The target was a PqqD family protein from Sphingomonadales.

Target sequence: MHATFVRAPDVPTAEFGDELAVMDLKSGAYIAFNRTAADIWKLLESPRSLEQLCETLERQYRIDPERCREDVEGLLRELEQMGVIHRRDG

Starting nanobody binder, numbered sequentially along the chain: EVQLVESGGGLVQPGGSLRLSCAASGRTFGRYAIGWFRQAPGKGRELVASISRNGFVSYYPDSVEGRFTISRDNAKRMVYLQMNSLRAEDTAVYYCAALEGPDEDSEVKYWGQGTQVTVSS

Backbone model:
Amino acid sequence: MHATFVRAPDVPTAEFGDELAVMDLKSGAYIAFNRTAADIWKLLESPRSLEQLCETLERQYRIDPERCREDVEGLLRELEQMGVIHRRDG
Amino acid sequence: EVQLVESGGGLVQPGGSLRLSCAASGRTFGRYAIGWFRQAPGKGRELVASISRNGFVSYYPDSVEGRFTISRDNAKRMVYLQMNSLRAEDTAVYYCAALEGPDEDSEVKYWGQGTQVTVSS
């Protein structure tokens, strides 16, 4: 049973062309996502496992599965530490 | 091992722009998140921008008010800081740093020597 991840509720976002920004309204700090990270952010509107995210990205971008897993794990860790996604244990 | 060398600092008028560069040596550069820090006289070092190892995510504290942009080119082992709308309060030594983790509380693994930015009215 693999953990899933989903966006935290009520995270302020803005889109600027291919870029997406997430802002902490209390601190005023912000996080800018590139196109790949923005795609992952959109997928996390619903709970997704690491494997589901990687399968989707591998089809879409034709990347090496081991590299995909490493990059997505790192991104998910960063987003969880920032409190903008939640881990759900199954 | 990673060595970091900053360049592009100098004297600029308020409202002006500067582009700082950080050249890295070493093959493991792409495994680190990179941050730009600054240290004004009499103050500690503070993070002004960071970017994840693969460039997916960039972080900016409120203190820079959207005026700075970090970018990286891992093939060339370069990181850049574009600074716009500069103010006297931005006067500091700016350091490029390789970070152990993604946030501003992360331990810095390697520091550059720093480059002076002076914003003079």

All structures and binding outcomes here are predictions, with no experimental measurements behind them.

## Variant 1: position 55

Changing the binder's glycine 55 to leucine made predicted affinity much lower than in the starting design. Gly55, in CDR2, had only grazed target Asn34, and the variant could not be placed reliably. The loop may need a backbone shape that glycine adopts more easily.

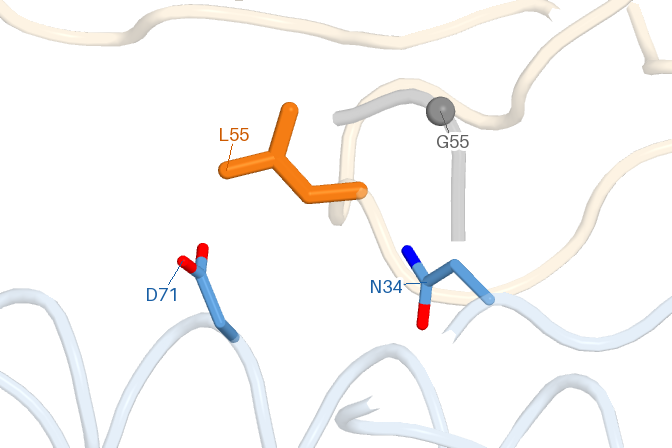
Glycine 55 to leucine near target Asn34 and Asp71, with the old residue gray, the new one orange and target residues blue. In every panel, a dashed line is a polar contact in that particular model; the text goes by what most predictions agree on, which may be fewer bonds.

## Variant 2: positions 56 and 102

Phenylalanine 56 to leucine, with proline 102 to glycine, came out far behind in the prediction. Phe56 had rested against target Asn34, Thr36, Asp71 and Leu75, and Pro102, in CDR3, against target Glu78. Both edits removed packing surface, but no dependable pose emerged and their effects could not be separated.

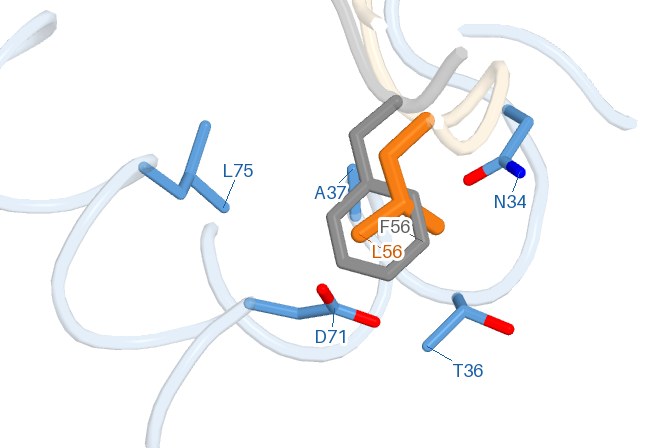
Phenylalanine 56 to leucine beside target Asn34, Thr36, Asp71 and Leu75.

## Variant 3: position 56

Phenylalanine 56 to isoleucine badly underperformed in silico. The binding geometry became uncertain, suggesting that a branched hydrophobic side chain could not replace the broad aromatic ring.

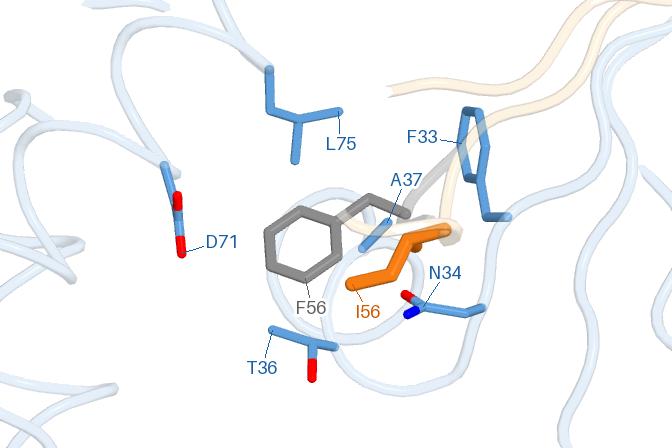
Phenylalanine 56 to isoleucine, overlaid on the earlier pose, near target Asn34, Thr36 and Leu75.

## Variant 4: position 56

Phenylalanine 56 to tryptophan was predicted to boost binding. Trp56 kept the backbone hydrogen bond to target Asn34 and the earlier packing, and also reached target Val72. The larger ring probably filled the space beside the target's helices better. This variant became the current lead.

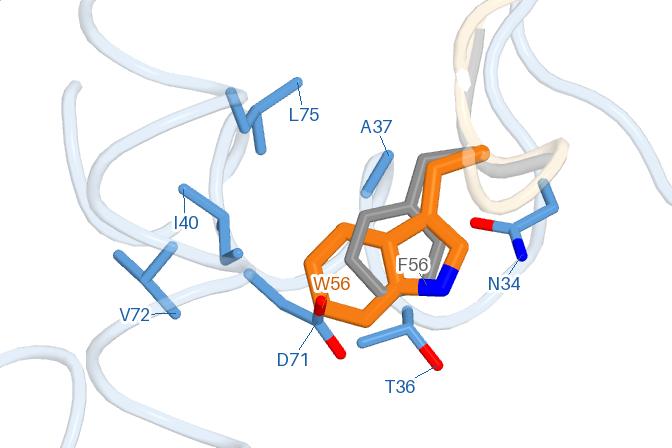
Phenylalanine 56 to tryptophan among target Asn34, Thr36, Asp71, Val72 and Leu75.

## Variant 5: positions 52 and 102

With serine 52 to histidine and proline 102 to aspartate, predicted affinity was far lower than for the current lead. Ser52, in CDR2, had brushed target Glu78, while Pro102 lay against target Glu78 and Met82. No reliable complex resulted. Aspartate may have repelled Glu78, or histidine may have crowded it.

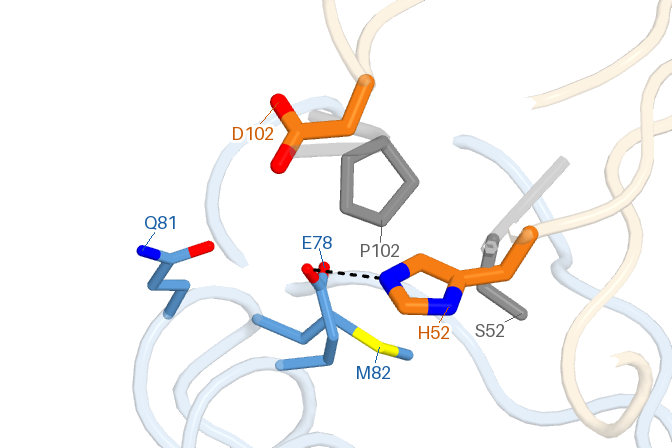
Serine 52 to histidine and proline 102 to aspartate near target Glu78, Gln81 and Met82.

## Variant 6: positions 55 and 56

Glycine 55 to lysine plus tryptophan 56 to leucine was predicted to diminish binding sharply. Lys55, like glycine, hardly met target Asn34. Leu56 kept the backbone hydrogen bond but lost packing against target Asn34 and Val72, although binder Val57 gained contact with target Ile31. Either the lost ring or the lost glycine could have been responsible.

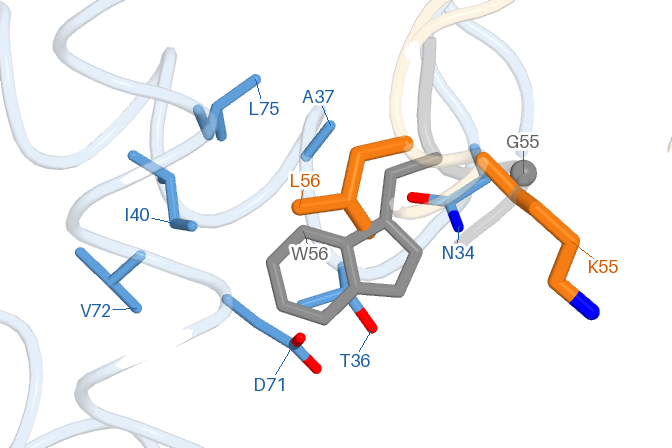
Glycine 55 to lysine and tryptophan 56 to leucine near target Asn34, Val72 and Leu75.

## Variant 7: positions 102 and 104

Proline 102 to phenylalanine, with glutamate 104 to proline, came out ahead in the prediction. Phe102 still lay against target Glu78 and Met82, and Pro104 reached Met82 where glutamate had made no lasting contact. Elsewhere, binder Asn54 gained a hydrogen bond to target Asp71, and binder Val57 met target Ile31. Nonpolar cover for the methionine plausibly helped, though neither edit could be credited alone. Both were carried forward with Trp56 as the current lead.

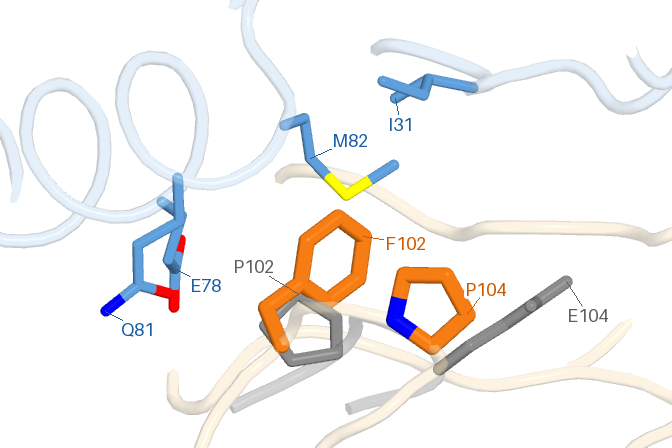
Proline 102 to phenylalanine and glutamate 104 to proline near target Ile31, Glu78 and Met82.

## Variant 8: position 56

Tryptophan 56 to glutamate greatly underperformed the current lead in silico. The backbone hydrogen bond survived, but packing against target Thr36, Ile40, Asp71, Val72 and Leu75 disappeared. Placing a negative charge near Asp71 probably added to the cost.

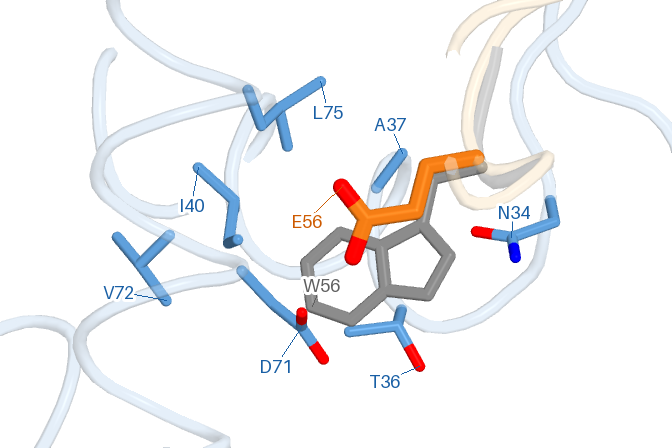
Tryptophan 56 to glutamate among target Ile40, Asp71, Val72 and Leu75.

## Variant 9: positions 57 and 104

Valine 57 to glycine and proline 104 to leucine together gave much lower predicted affinity. Val57, in CDR2, had nestled against target Ile31, Phe33 and Leu75, whereas glycine only skimmed Ile31 and Ala32. Leu104 no longer met target Met82. The binder shifted, rearranging its Trp56 contacts and losing the bond from its Asn54 to target Asp71, while its Gly55 gained one to target Asn34. Losing a hydrophobic anchor may have allowed the shift.

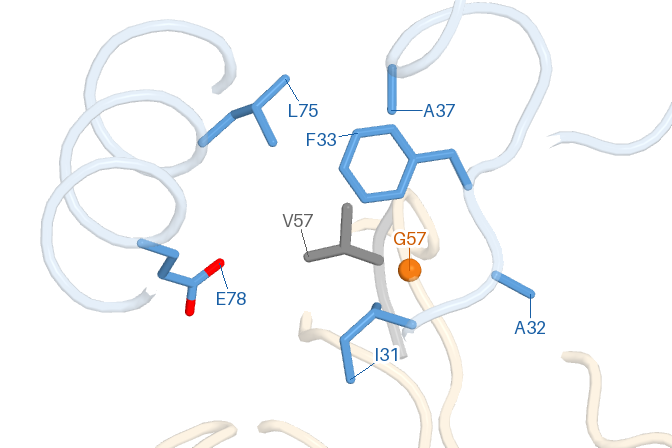
Valine 57 to glycine beside target Ile31, Phe33 and Leu75.

## Variant 10: position 56

Tryptophan 56 to asparagine fell far behind in the prediction. Asn56 added a hydrogen bond to target Asn34 but gave up all its packing on the target's helices. The polar gain apparently could not repay the lost ring surface.

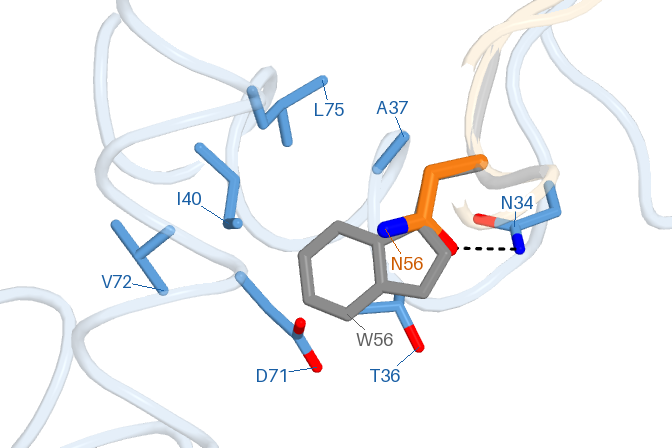
Tryptophan 56 to asparagine near target Asn34, Ile40, Val72 and Leu75.

## Variant 11: positions 54 and 102

Asparagine 54 to phenylalanine, with phenylalanine 102 to threonine, was predicted to diminish binding greatly. Phe54 leaned on target Arg67 and Asp71 but could not hydrogen-bond to the latter. Thr102 traded packing against target Glu78 and Met82 for a hydrogen bond to Glu78. Binder Val57 and Pro104 also lost touch with target Ile31 and Met82, respectively, so both loops may have suffered.

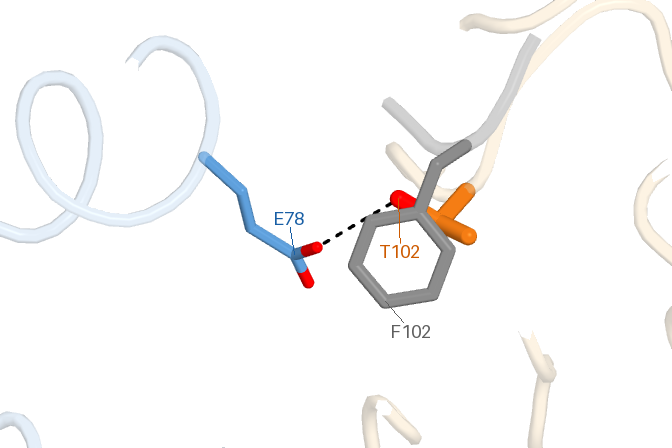
Phenylalanine 102 to threonine beside target Glu78, with the old binder overlaid on the new pose.

## Variant 12: positions 52 and 58

After serine 52 to lysine and serine 58 to methionine, predicted affinity was much lower. Lys52 formed a salt bridge with target Glu78, and Met58 added packing on target Ala32 while keeping its backbone bond there. However, binder Val57, Tyr59 and Phe102 parted from target Leu75, Met82 and Glu78, respectively. The longer side chains seemingly disturbed more than they contributed.

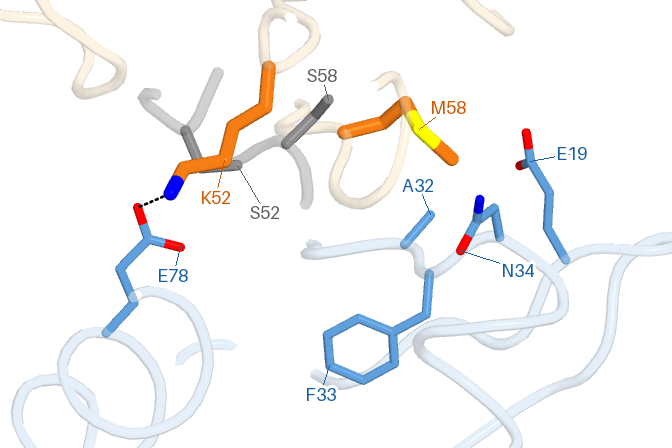
Serine 52 to lysine and serine 58 to methionine near target Ala32 and Glu78.

## Variant 13: position 54

Asparagine 54 to tyrosine underperformed by a wide margin in silico. Like phenylalanine earlier, tyrosine lay against target Arg67 and Asp71 without the hydrogen bond to Asp71. This lone edit suggested that a compact hydrogen-bond donor suited the carboxylate better than a ring.

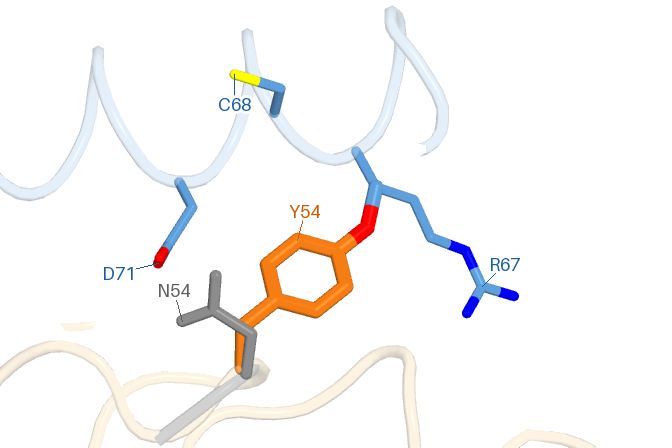
Asparagine 54 to tyrosine near target Arg67 and Asp71, with the old binder overlaid on the new pose.

## Variant 14: position 102

Phenylalanine 102 to tryptophan came out behind in the prediction. Trp102 kept the old contacts, reached target Ile31 and Leu79, and hydrogen-bonded to target Glu78, while binder Val57 lost Ile31. The larger ring may have displaced the valine, but the contacts did not clearly explain the result.

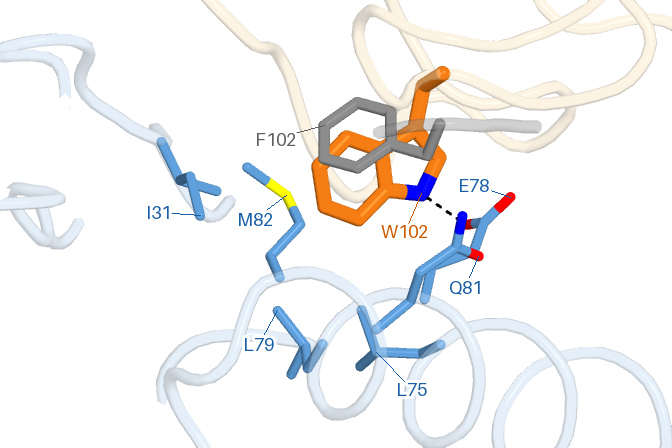
Phenylalanine 102 to tryptophan among target Ile31, Glu78, Leu79 and Met82.

## Variant 15: positions 55 and 104

Glycine 55 to glutamate plus proline 104 to isoleucine left predicted affinity far lower. Glu55 still only grazed target Asn34, and Ile104 lost proline's hold on target Met82. The result fitted a backbone role for Gly55 without isolating it.

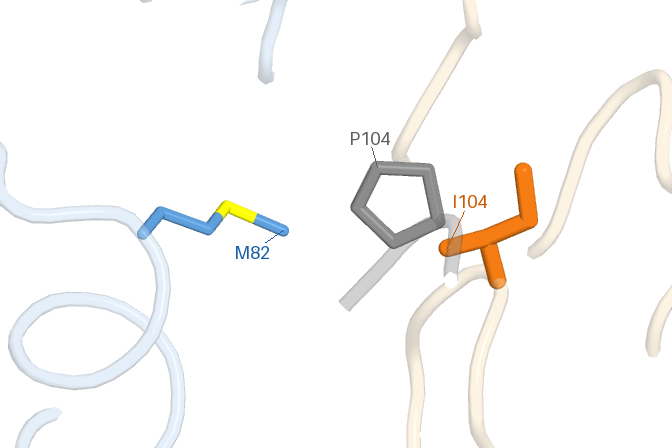
Proline 104 to isoleucine near target Met82.

## Variant 16: position 104

Proline 104 to valine was predicted to diminish binding. Val104 made no persistent contact, and target Met82 lost both this partner and binder Tyr59. Since valine is similarly small and nonpolar, proline's rigid ring may have been what mattered.

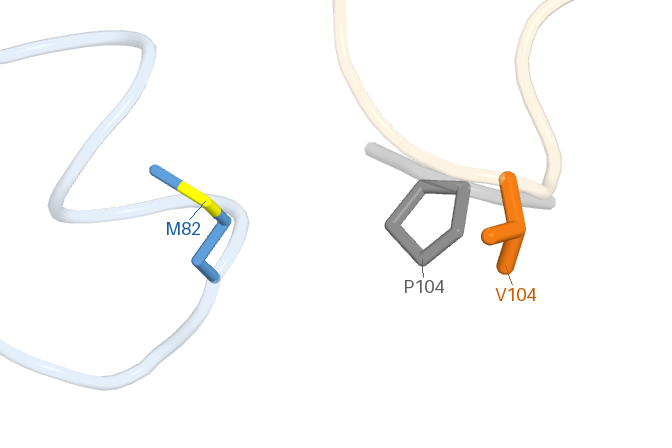
Proline 104 to valine near target Met82.

## Variant 17: position 59

Tyrosine 59 to proline landed far behind in the prediction. Tyr59, in CDR2, had touched target Ala29 and Met82, and the variant had no trustworthy pose. Proline removed the aromatic ring and may have distorted the neighbouring backbone bonds, from binder Ser58 and Tyr60 to target Ala32 and Tyr30.

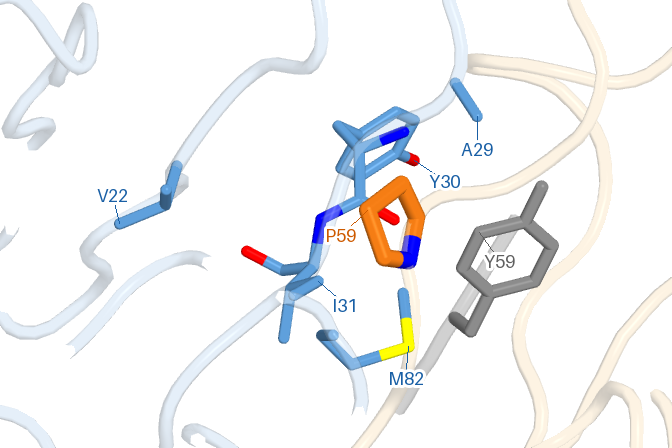
Tyrosine 59 to proline, overlaid on the earlier pose, near target Ala29, Tyr30 and Met82.

## Variant 18: positions 57 and 58

Valine 57 to proline, with serine 58 to valine, severely underperformed in silico. The original residues had supplied hydrophobic packing and the backbone bond to target Ala32, and the variant found no convincing placement. Proline's poor fit in paired strands was a plausible cause, though Val58 may have contributed.

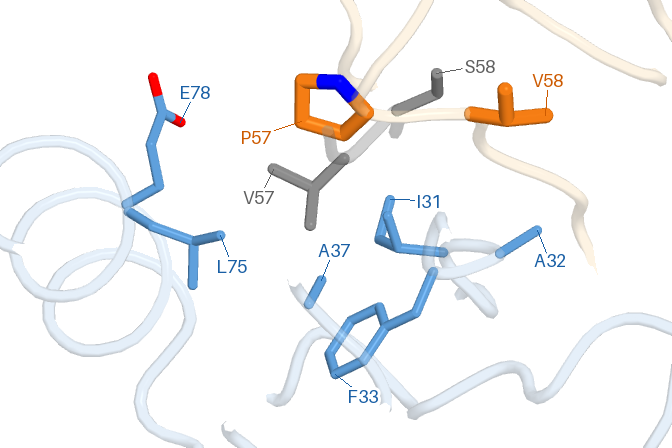
Valine 57 to proline and serine 58 to valine beside target Ile31, Ala32 and Phe33.

## Variant 19: position 104

Proline 104 to lysine lowered predicted affinity. As with valine, neither the new residue nor binder Tyr59 held on to target Met82. The shared pattern pointed to the loss of proline more than to the added charge.

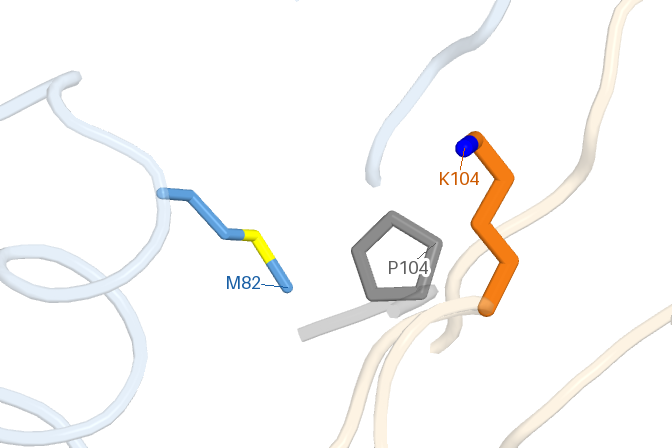
Proline 104 to lysine near target Met82.

## The resulting design

Variant 7 was the best overall, far ahead of the start in the prediction. It carried phenylalanine 56 to tryptophan, proline 102 to phenylalanine and glutamate 104 to proline.

Final sequence: EVQLVESGGGLVQPGGSLRLSCAASGRTFGRYAIGWFRQAPGKGRELVASISRNGWVSYYPDSVEGRFTISRDNAKRMVYLQMNSLRAEDTAVYYCAALEGFDPDSEVKYWGQGTQVTVSS

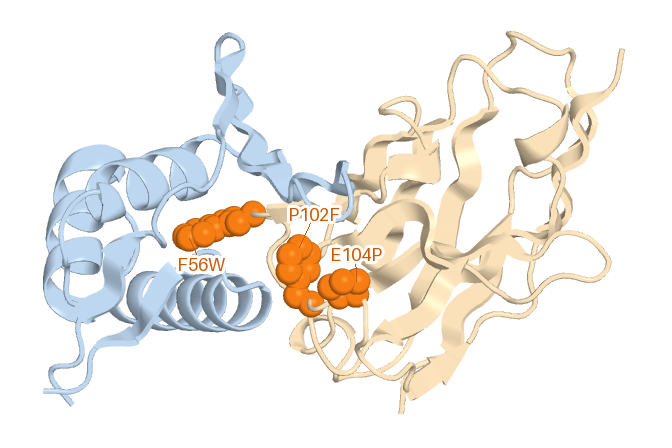
The final complex, with the target pale blue, the binder pale orange and side chains that differ from the start as orange spheres.

## What the predictions favored

The predictions favored backbone pairing from binder residues 56, 58 and 60 to target Asn34, Ala32 and Tyr30, supported by hydrophobic packing. Position 56 did best with a large aromatic, tryptophan, against target Thr36, Ile40, Val72 and Leu75. Beside it, binder Val57 covered target Ile31, Phe33 and Leu75, glycine was preferred at 55, and the small polar Asn54 bonded to target Asp71. Around target Met82, the preferred binder residues were aromatic Tyr59 and Phe102 with rigid Pro104.

The predictions argued against smaller or polar residues at 56, rings at 54, tryptophan at 102 and proline within the paired strand. Bulkier residues at 52 also fared poorly, though only paired edits tested them. Variants that gained a hydrogen bond or salt bridge while giving up existing packing consistently had lower predicted affinity.